# Mutations in a nanobody modelled against a RelE/ParE family toxin

The target was a type II toxin-antitoxin system RelE/ParE family toxin from an unclassified Aureispira.

Target sequence: MAKVTVKYSTRALNDLEEIEEYYNQYPSSKQMGQIFQQVEGLKVQPLRGRPIPELKDDKNIRHVNAGNYRVIYHVIAEYLLMILRVFHVRRQLNPNDDLDFNN

Starting nanobody, numbered sequentially along the chain: QVQLVETGGGLVQAGGSLRLSCATSGFSLEYSRGGWYRQAPGKERELVASISLLDRTKYADSVKGRFTISRDNAKNTISLEMNSLKPDDTAVYYCNILDLLRGGRSNWGQGTQVTVSS

All structures were computed, and every effect on binding is a prediction drawn from them, not a measurement.

## Ser52Gly

The first step removed the side chain of Ser52 in the binder's CDR2. The starting design had no reliable placement on the target, so the serine had no assignable contacts. With Ser52Gly, the predicted interface became much stronger, and the variant became the incumbent, the design that subsequent steps built on and were compared with. Gly52 made no consistent target contact, so the benefit was probably indirect, perhaps through added backbone freedom.

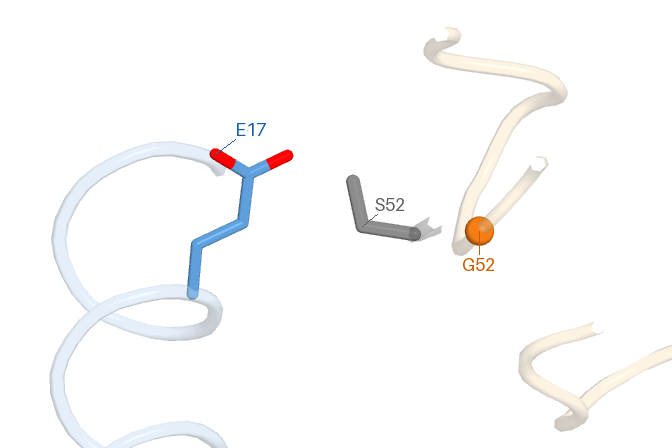
Ser52Gly near target Glu17, with the old side chain in gray, the new one in orange and target residues in blue. Only one of the repeated predictions is pictured each time, with dashes for its possible hydrogen bonds; the text follows the consensus of the predictions, so the two can differ.

## Tyr31Met

Binder Tyr31, in CDR1, lay against target Phe36 and Glu40 and hydrogen-bonded to the latter. Methionine in its place was likely a large setback. The variant could not be placed reliably and was dropped. Methionine is hydrophobic but lacks both the ring and the hydroxyl, and either loss could have mattered.

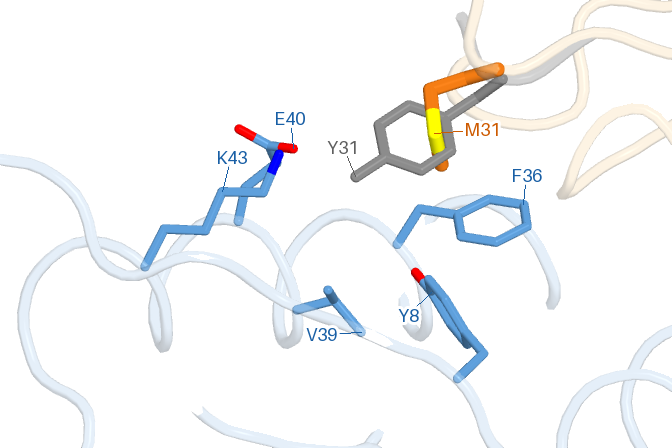
Tyr31Met, laid onto the earlier design's pose, with target Tyr8, Phe36, Val39, Glu40 and Lys43.

## Leu53Ala

Leu53 of CDR2 touched a hydrophobic patch formed by target Tyr8, Leu13 and Phe36. Shortening it to alanine loosened the incumbent's predicted grip, and the mutation was not kept. The binder adopted a different pose, with the Ala53 backbone hydrogen-bonded to target Glu17. A methyl group was probably too small to anchor the loop on the patch.

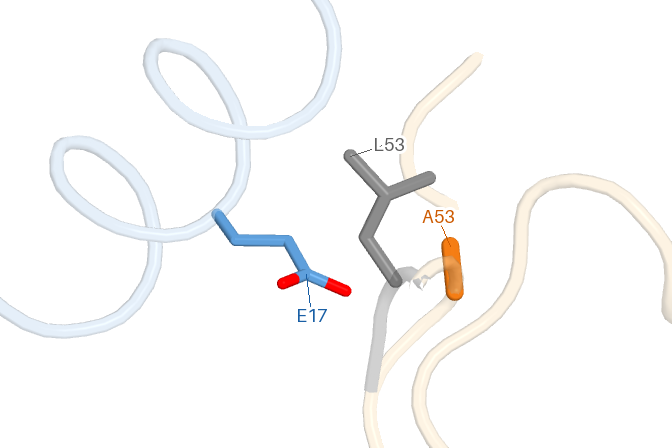
Leu53Ala near target Glu17, with the old binder laid onto the new pose.

## Tyr31Phe + Leu54Lys

This step removed the hydroxyl that linked binder Tyr31 to target Glu40 and put lysine at CDR2 Leu54, which touched target Tyr8 and Leu13. The predicted interface became much weaker, and the pair was discarded. No dependable pose emerged. The lost hydrogen bond and the new charge beside a hydrophobic patch were both plausible causes, and this step could not separate them.

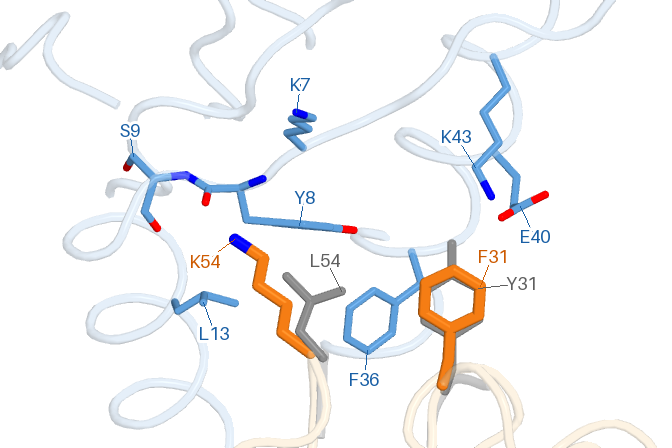
Tyr31Phe + Leu54Lys, laid onto the earlier design's pose, with target residues including Tyr8, Leu13, Phe36 and Glu40.

## Gly103Leu

Gly103, in the binder's CDR3, only grazed target Pro27 and Ser29. Leucine there was likely a major setback, and glycine stayed. The variant had no well-defined position on the target. The loop may have needed glycine's flexibility or lacked room for a side chain.

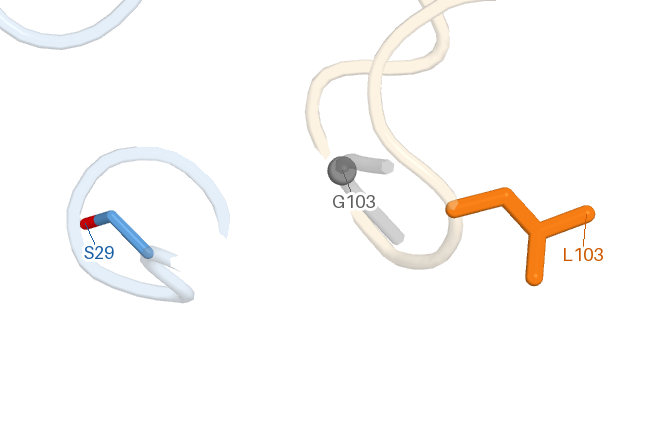
Gly103Leu beside target Ser29.

## Gly34Ala

CDR1 Gly34 had no persistent contact with the target. Adding a methyl group left the predicted grip essentially unchanged, and the incumbent was retained. Ala34 also stayed clear of the target, which may explain the tolerance. Binder Leu100 gained a contact with target Met32, to no evident benefit.

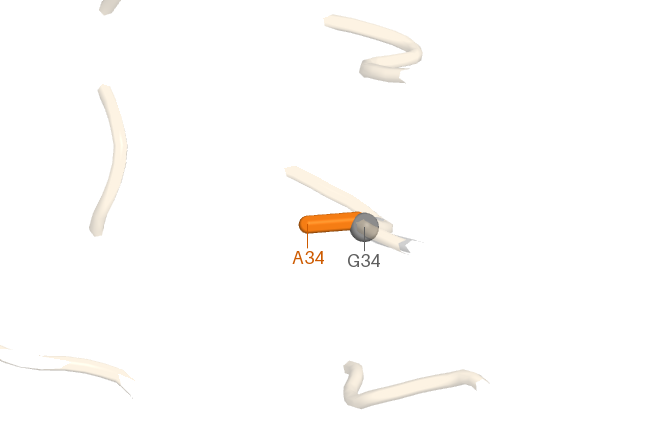
Gly34Ala, with no target residue close enough to be drawn.

## Leu101Tyr

CDR3 Leu101 rested on Phe36 and Gln37 of a target helix. With tyrosine there, the predicted interface became stronger, and this variant became the incumbent. Tyr101 touched the same two residues, while binder Leu53 moved from target Tyr8 and Leu13 to Leu16. Tyrosine may have fitted the helix surface better, but the contacts alone did not explain the gain.

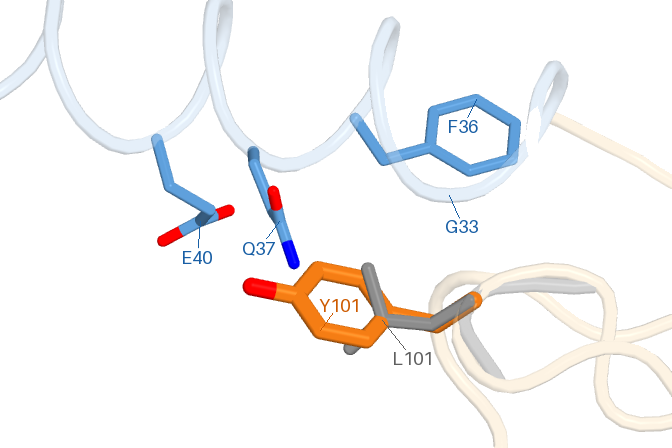
Leu101Tyr with target Gly33, Phe36, Gln37 and Glu40.

## Tyr101Arg

Arginine replaced binder Tyr101, which lay on target Phe36 and Gln37. The mutation was likely a large setback and was rejected. The model gave no trustworthy pose. A flexible, charged side chain was presumably a poor partner for Phe36, despite the acidic target Glu40 nearby.

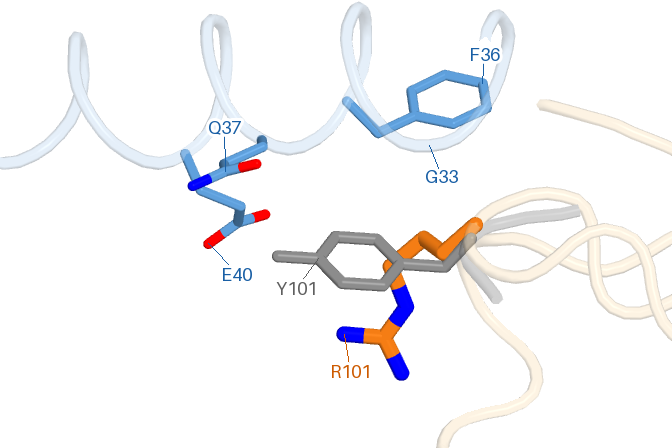
Tyr101Arg with target Gly33, Phe36, Gln37 and Glu40.

## Arg56Tyr

Arg56 of CDR2 touched target Leu13, hydrogen-bonded to Asn14 and formed a salt bridge with Glu17. Tyrosine at this position greatly loosened the predicted grip, so arginine remained. Tyr56 kept only a contact with Glu17. Binder Tyr101 gained a contact with target Glu40, but binder Gly104 lost its backbone hydrogen bond to target Pro27. The neutral ring probably could not replace arginine's charge and hydrogen bonding.

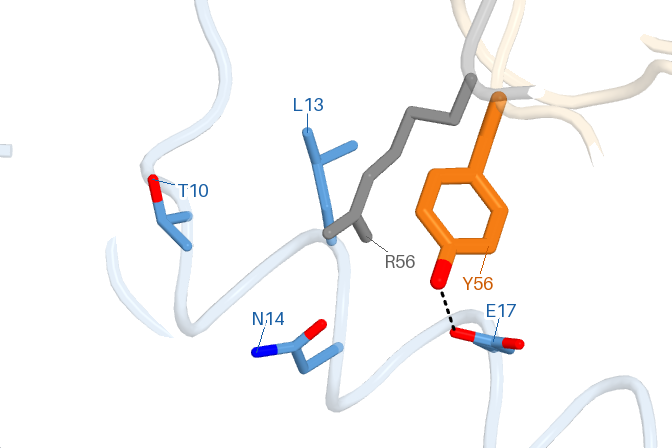
Arg56Tyr with target Thr10, Leu13, Asn14 and Glu17.

## Tyr101Val

Binder Tyr101, spanning target Phe36 and Gln37, was changed to valine. The predicted interface became much weaker, and the incumbent stood. Val101 touched Phe36 alone, suggesting that it was too short to reach Gln37 as tyrosine and leucine had.

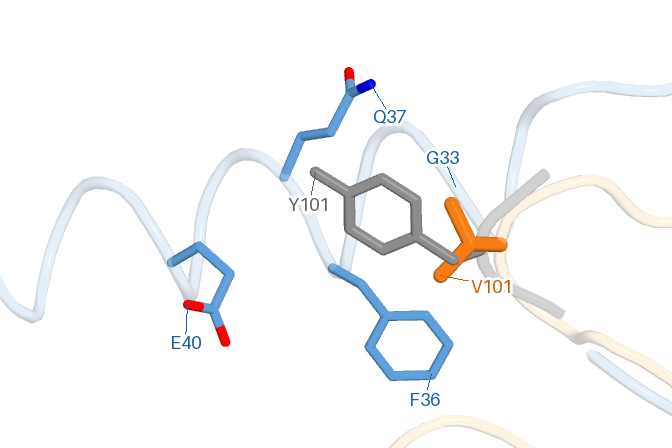
Tyr101Val with target Gly33, Phe36, Gln37 and Glu40.

## Leu54Asn + Leu98Lys

Two binder leucines were made polar: Leu54, which touched target Tyr8 and Leu13, and CDR3 Leu98, which only brushed target Asn24. The pair was likely an improvement, and both mutations entered the incumbent. Asn54 kept the Leu13 contact and Lys98 hydrogen-bonded to Asn24, although binder Leu100 lost a backbone hydrogen bond to target Gly33. Lysine's amino group plausibly suited the polar Asn24, but neither mutation was tested alone, so the credit could not be divided.

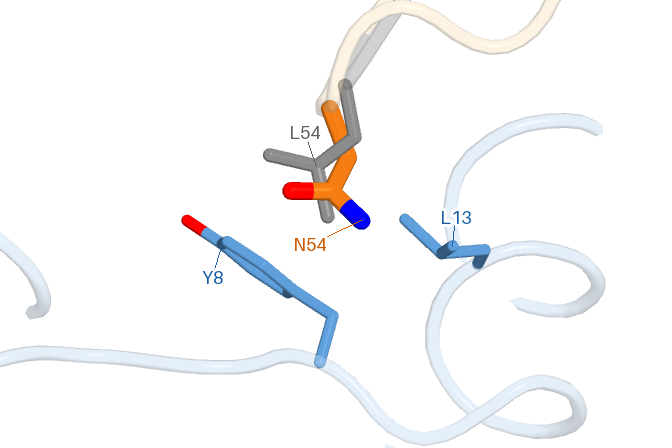
Leu54Asn with target Tyr8 and Leu13.

## Leu100Ile

CDR3 Leu100 lay against target Glu20 and Phe36. Exchanging it for its isomer sharply loosened the predicted grip, and leucine was kept. The pose shifted, and Ile100 touched Glu20 and Met32 but not Phe36. Binder Leu53 and Lys58 gained polar links to target Glu17 and Glu21, respectively. However, binder Tyr31 left target Glu40, and binder Glu30 lost its salt bridge to target Lys43. Branching at the beta carbon, next to the backbone, may have fitted the site poorly.

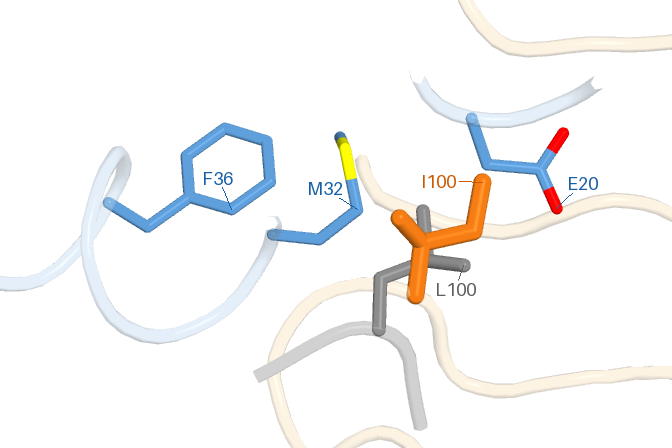
Leu100Ile with target Glu20, Met32 and Phe36.

## Tyr101Leu

Binder Tyr101, still on target Phe36 and Gln37, was returned to leucine. The predicted interface became weaker, and the reversion was dropped. Leu101 touched both residues as well as Gly33, and binder Leu100 regained its backbone bond to Gly33, but binder Leu53 lost target Leu16. Both comparisons of these two residues thus tied tyrosine to the Leu16 contact, hinting at an effect on how the whole binder sat.

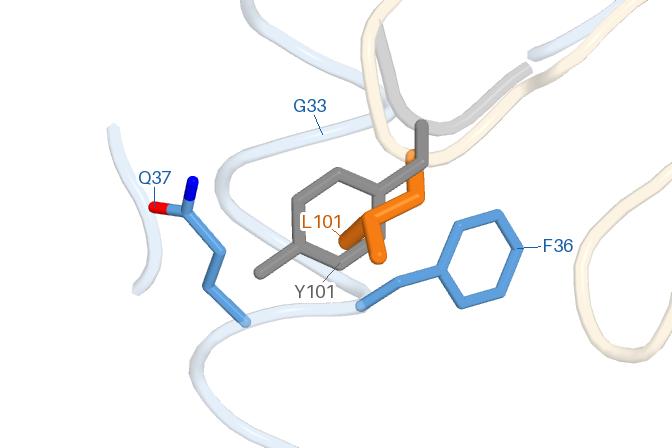
Tyr101Leu with target Gly33, Phe36 and Gln37.

## Leu53Tyr + Tyr101Glu

In the incumbent, Leu53 touched target Tyr8, Leu13, Leu16 and Phe36, and Tyr101 touched Phe36 and Gln37. Replacing them with tyrosine and glutamate, respectively, was likely a setback, and neither was kept. In a different pose, Tyr53 touched target Leu13, Leu16 and Glu17, with a backbone hydrogen bond to Glu17, while the Glu101 backbone bonded to target Lys43. Both positions had left Phe36, which may explain the result, though neither mutation could be singled out.

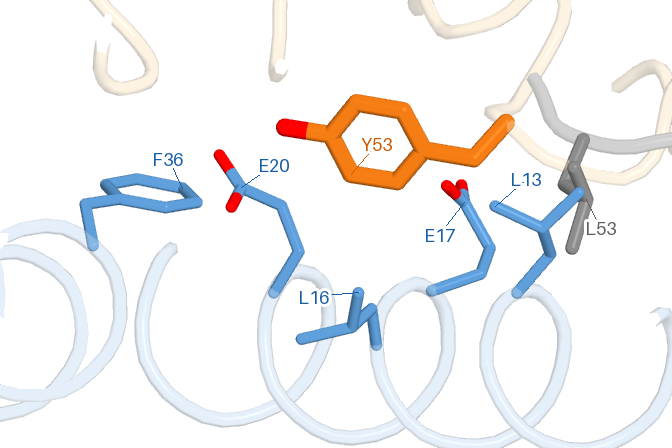
Leu53Tyr with target Leu13, Leu16, Glu17, Glu20 and Phe36, with the old binder laid onto the new pose.

## Tyr101Phe

This step removed only the hydroxyl from binder Tyr101, whose side chain met target Phe36 and Gln37. The predicted grip loosened greatly, and tyrosine was retained. Phe101 kept Phe36 but lost Gln37. The salt bridge from binder Glu30 to target Lys43 and the backbone bond from binder Gly104 to target Pro27 also disappeared. A ring alone was apparently insufficient, although Tyr101 had shown no hydrogen bond to the target that would explain the difference.

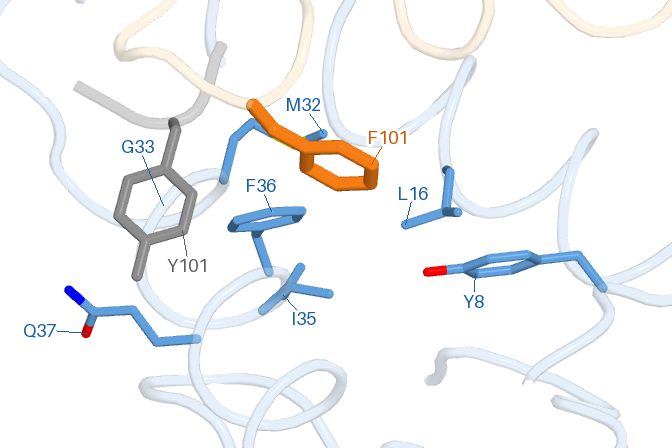
Tyr101Phe with target residues including Met32, Gly33, Phe36 and Gln37.

## Tyr31Phe

Binder Tyr31, which touched target Phe36 and hydrogen-bonded to Glu40, was changed to phenylalanine on its own. The predicted interface became much weaker, and the mutation was rejected. The pose shifted, leaving Phe31 on target Tyr8 and Phe36. Binder Arg33, Leu53 and Asn54 found new partners, but Leu53 lost target Phe36 and binder Glu30 lost target Lys43. Together with the methionine result, this suggested that the hydroxyl's bond to Glu40 held CDR1 in place.

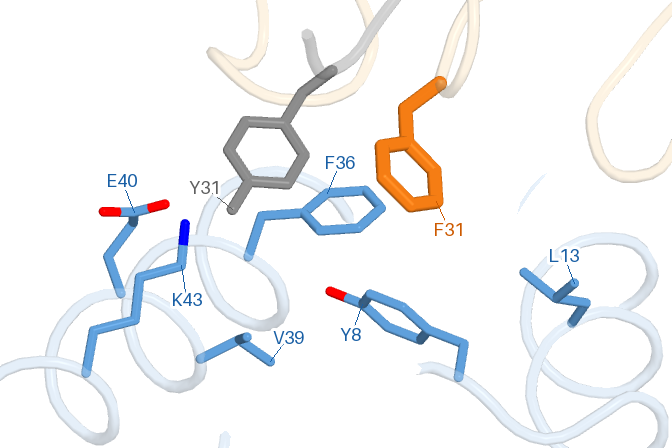
Tyr31Phe with target Tyr8, Leu13, Phe36, Val39, Glu40 and Lys43.

## Arg33Thr + Leu100Thr

Threonine replaced both CDR1 Arg33, which formed a salt bridge with target Glu20, and CDR3 Leu100, which touched target Glu20 and Phe36. The pair was likely a large setback and was not adopted. Thr33 made a hydrogen bond to Glu20 in place of the salt bridge, Thr100 touched only Glu20, and binder Leu53 lost target Leu16. The loss of charge, of hydrophobic contact or of both could have been responsible.

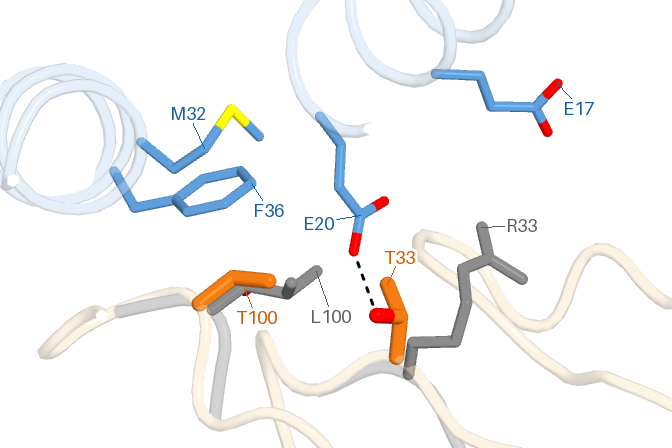
Arg33Thr + Leu100Thr with target Glu17, Glu20, Met32 and Phe36.

## Leu100Val

Binder Leu100, against target Glu20 and Phe36, was shortened to valine. This greatly loosened the predicted grip, and the incumbent was unchanged. Val100 kept both contacts and added Met32, and binder Tyr101 reached target Gly33, but binder Leu53 again lost target Leu16. Valine, isoleucine and threonine all branch at the beta carbon, so shape may have mattered more than the number of residues touched.

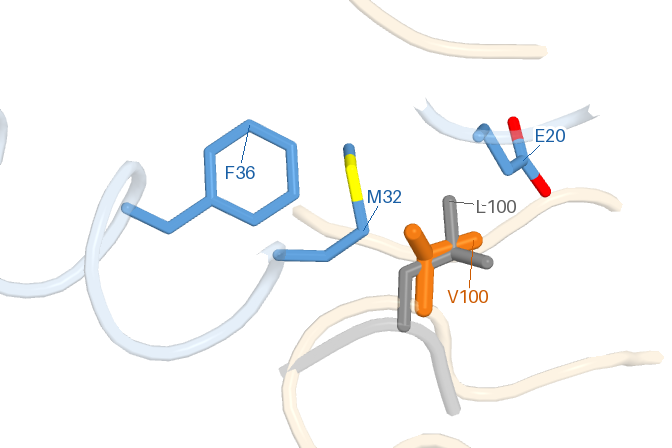
Leu100Val with target Glu20, Met32 and Phe36.

## The final design and the target's preferences

The best design carried Ser52Gly + Leu54Asn + Leu98Lys + Leu101Tyr. It had a confidently modelled interface and was predicted to bind far better than the starting nanobody.

Final sequence: QVQLVETGGGLVQAGGSLRLSCATSGFSLEYSRGGWYRQAPGKERELVASIGLNDRTKYADSVKGRFTISRDNAKNTISLEMNSLKPDDTAVYYCNIKDLYRGGRSNWGQGTQVTVSS

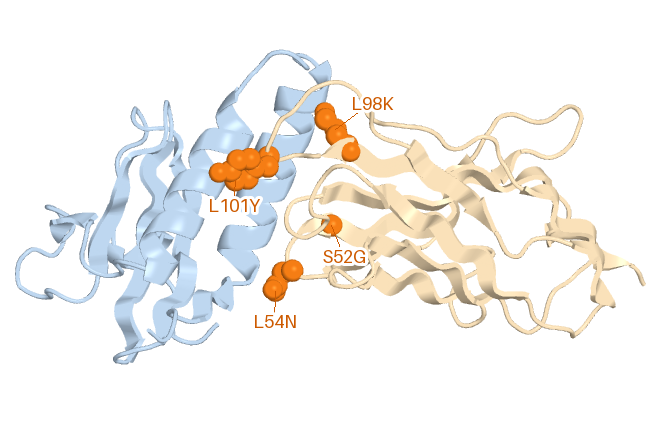
The final complex, with the target in pale blue, the binder in pale orange and side chains that differ from the start as orange spheres.

The predictions favored a hydrophobic center on target Phe36, shared by binder Tyr31, Leu53, Leu100 and Tyr101. They favored leucine at 53, which also covered target Tyr8, Leu13 and Leu16, and leucine at 100. Tyrosine was preferred at 31, where it hydrogen-bonded to target Glu40, and at 101, where it also reached target Gln37.

Around that center, the favored design placed binder Arg56 against target Glu17 and Asn14, and binder Arg33 against target Glu20, though Arg33 was never changed alone. Binder Asn54 and Lys98, supported only as a pair, met target Leu13 and Asn24. Two untested residues completed the interface: binder Glu30 paired with target Lys43 despite the like charge of nearby Glu40, and binder Gly104 bonded to the backbone of target Pro27. Glycine was favored at binder positions 52 and 103.

The predictions argued against removing either tyrosine hydroxyl, shrinking Leu53, replacing Arg56 with a neutral ring, or introducing beta-branched residues at 100, a short or charged residue at 101, or bulk at 103.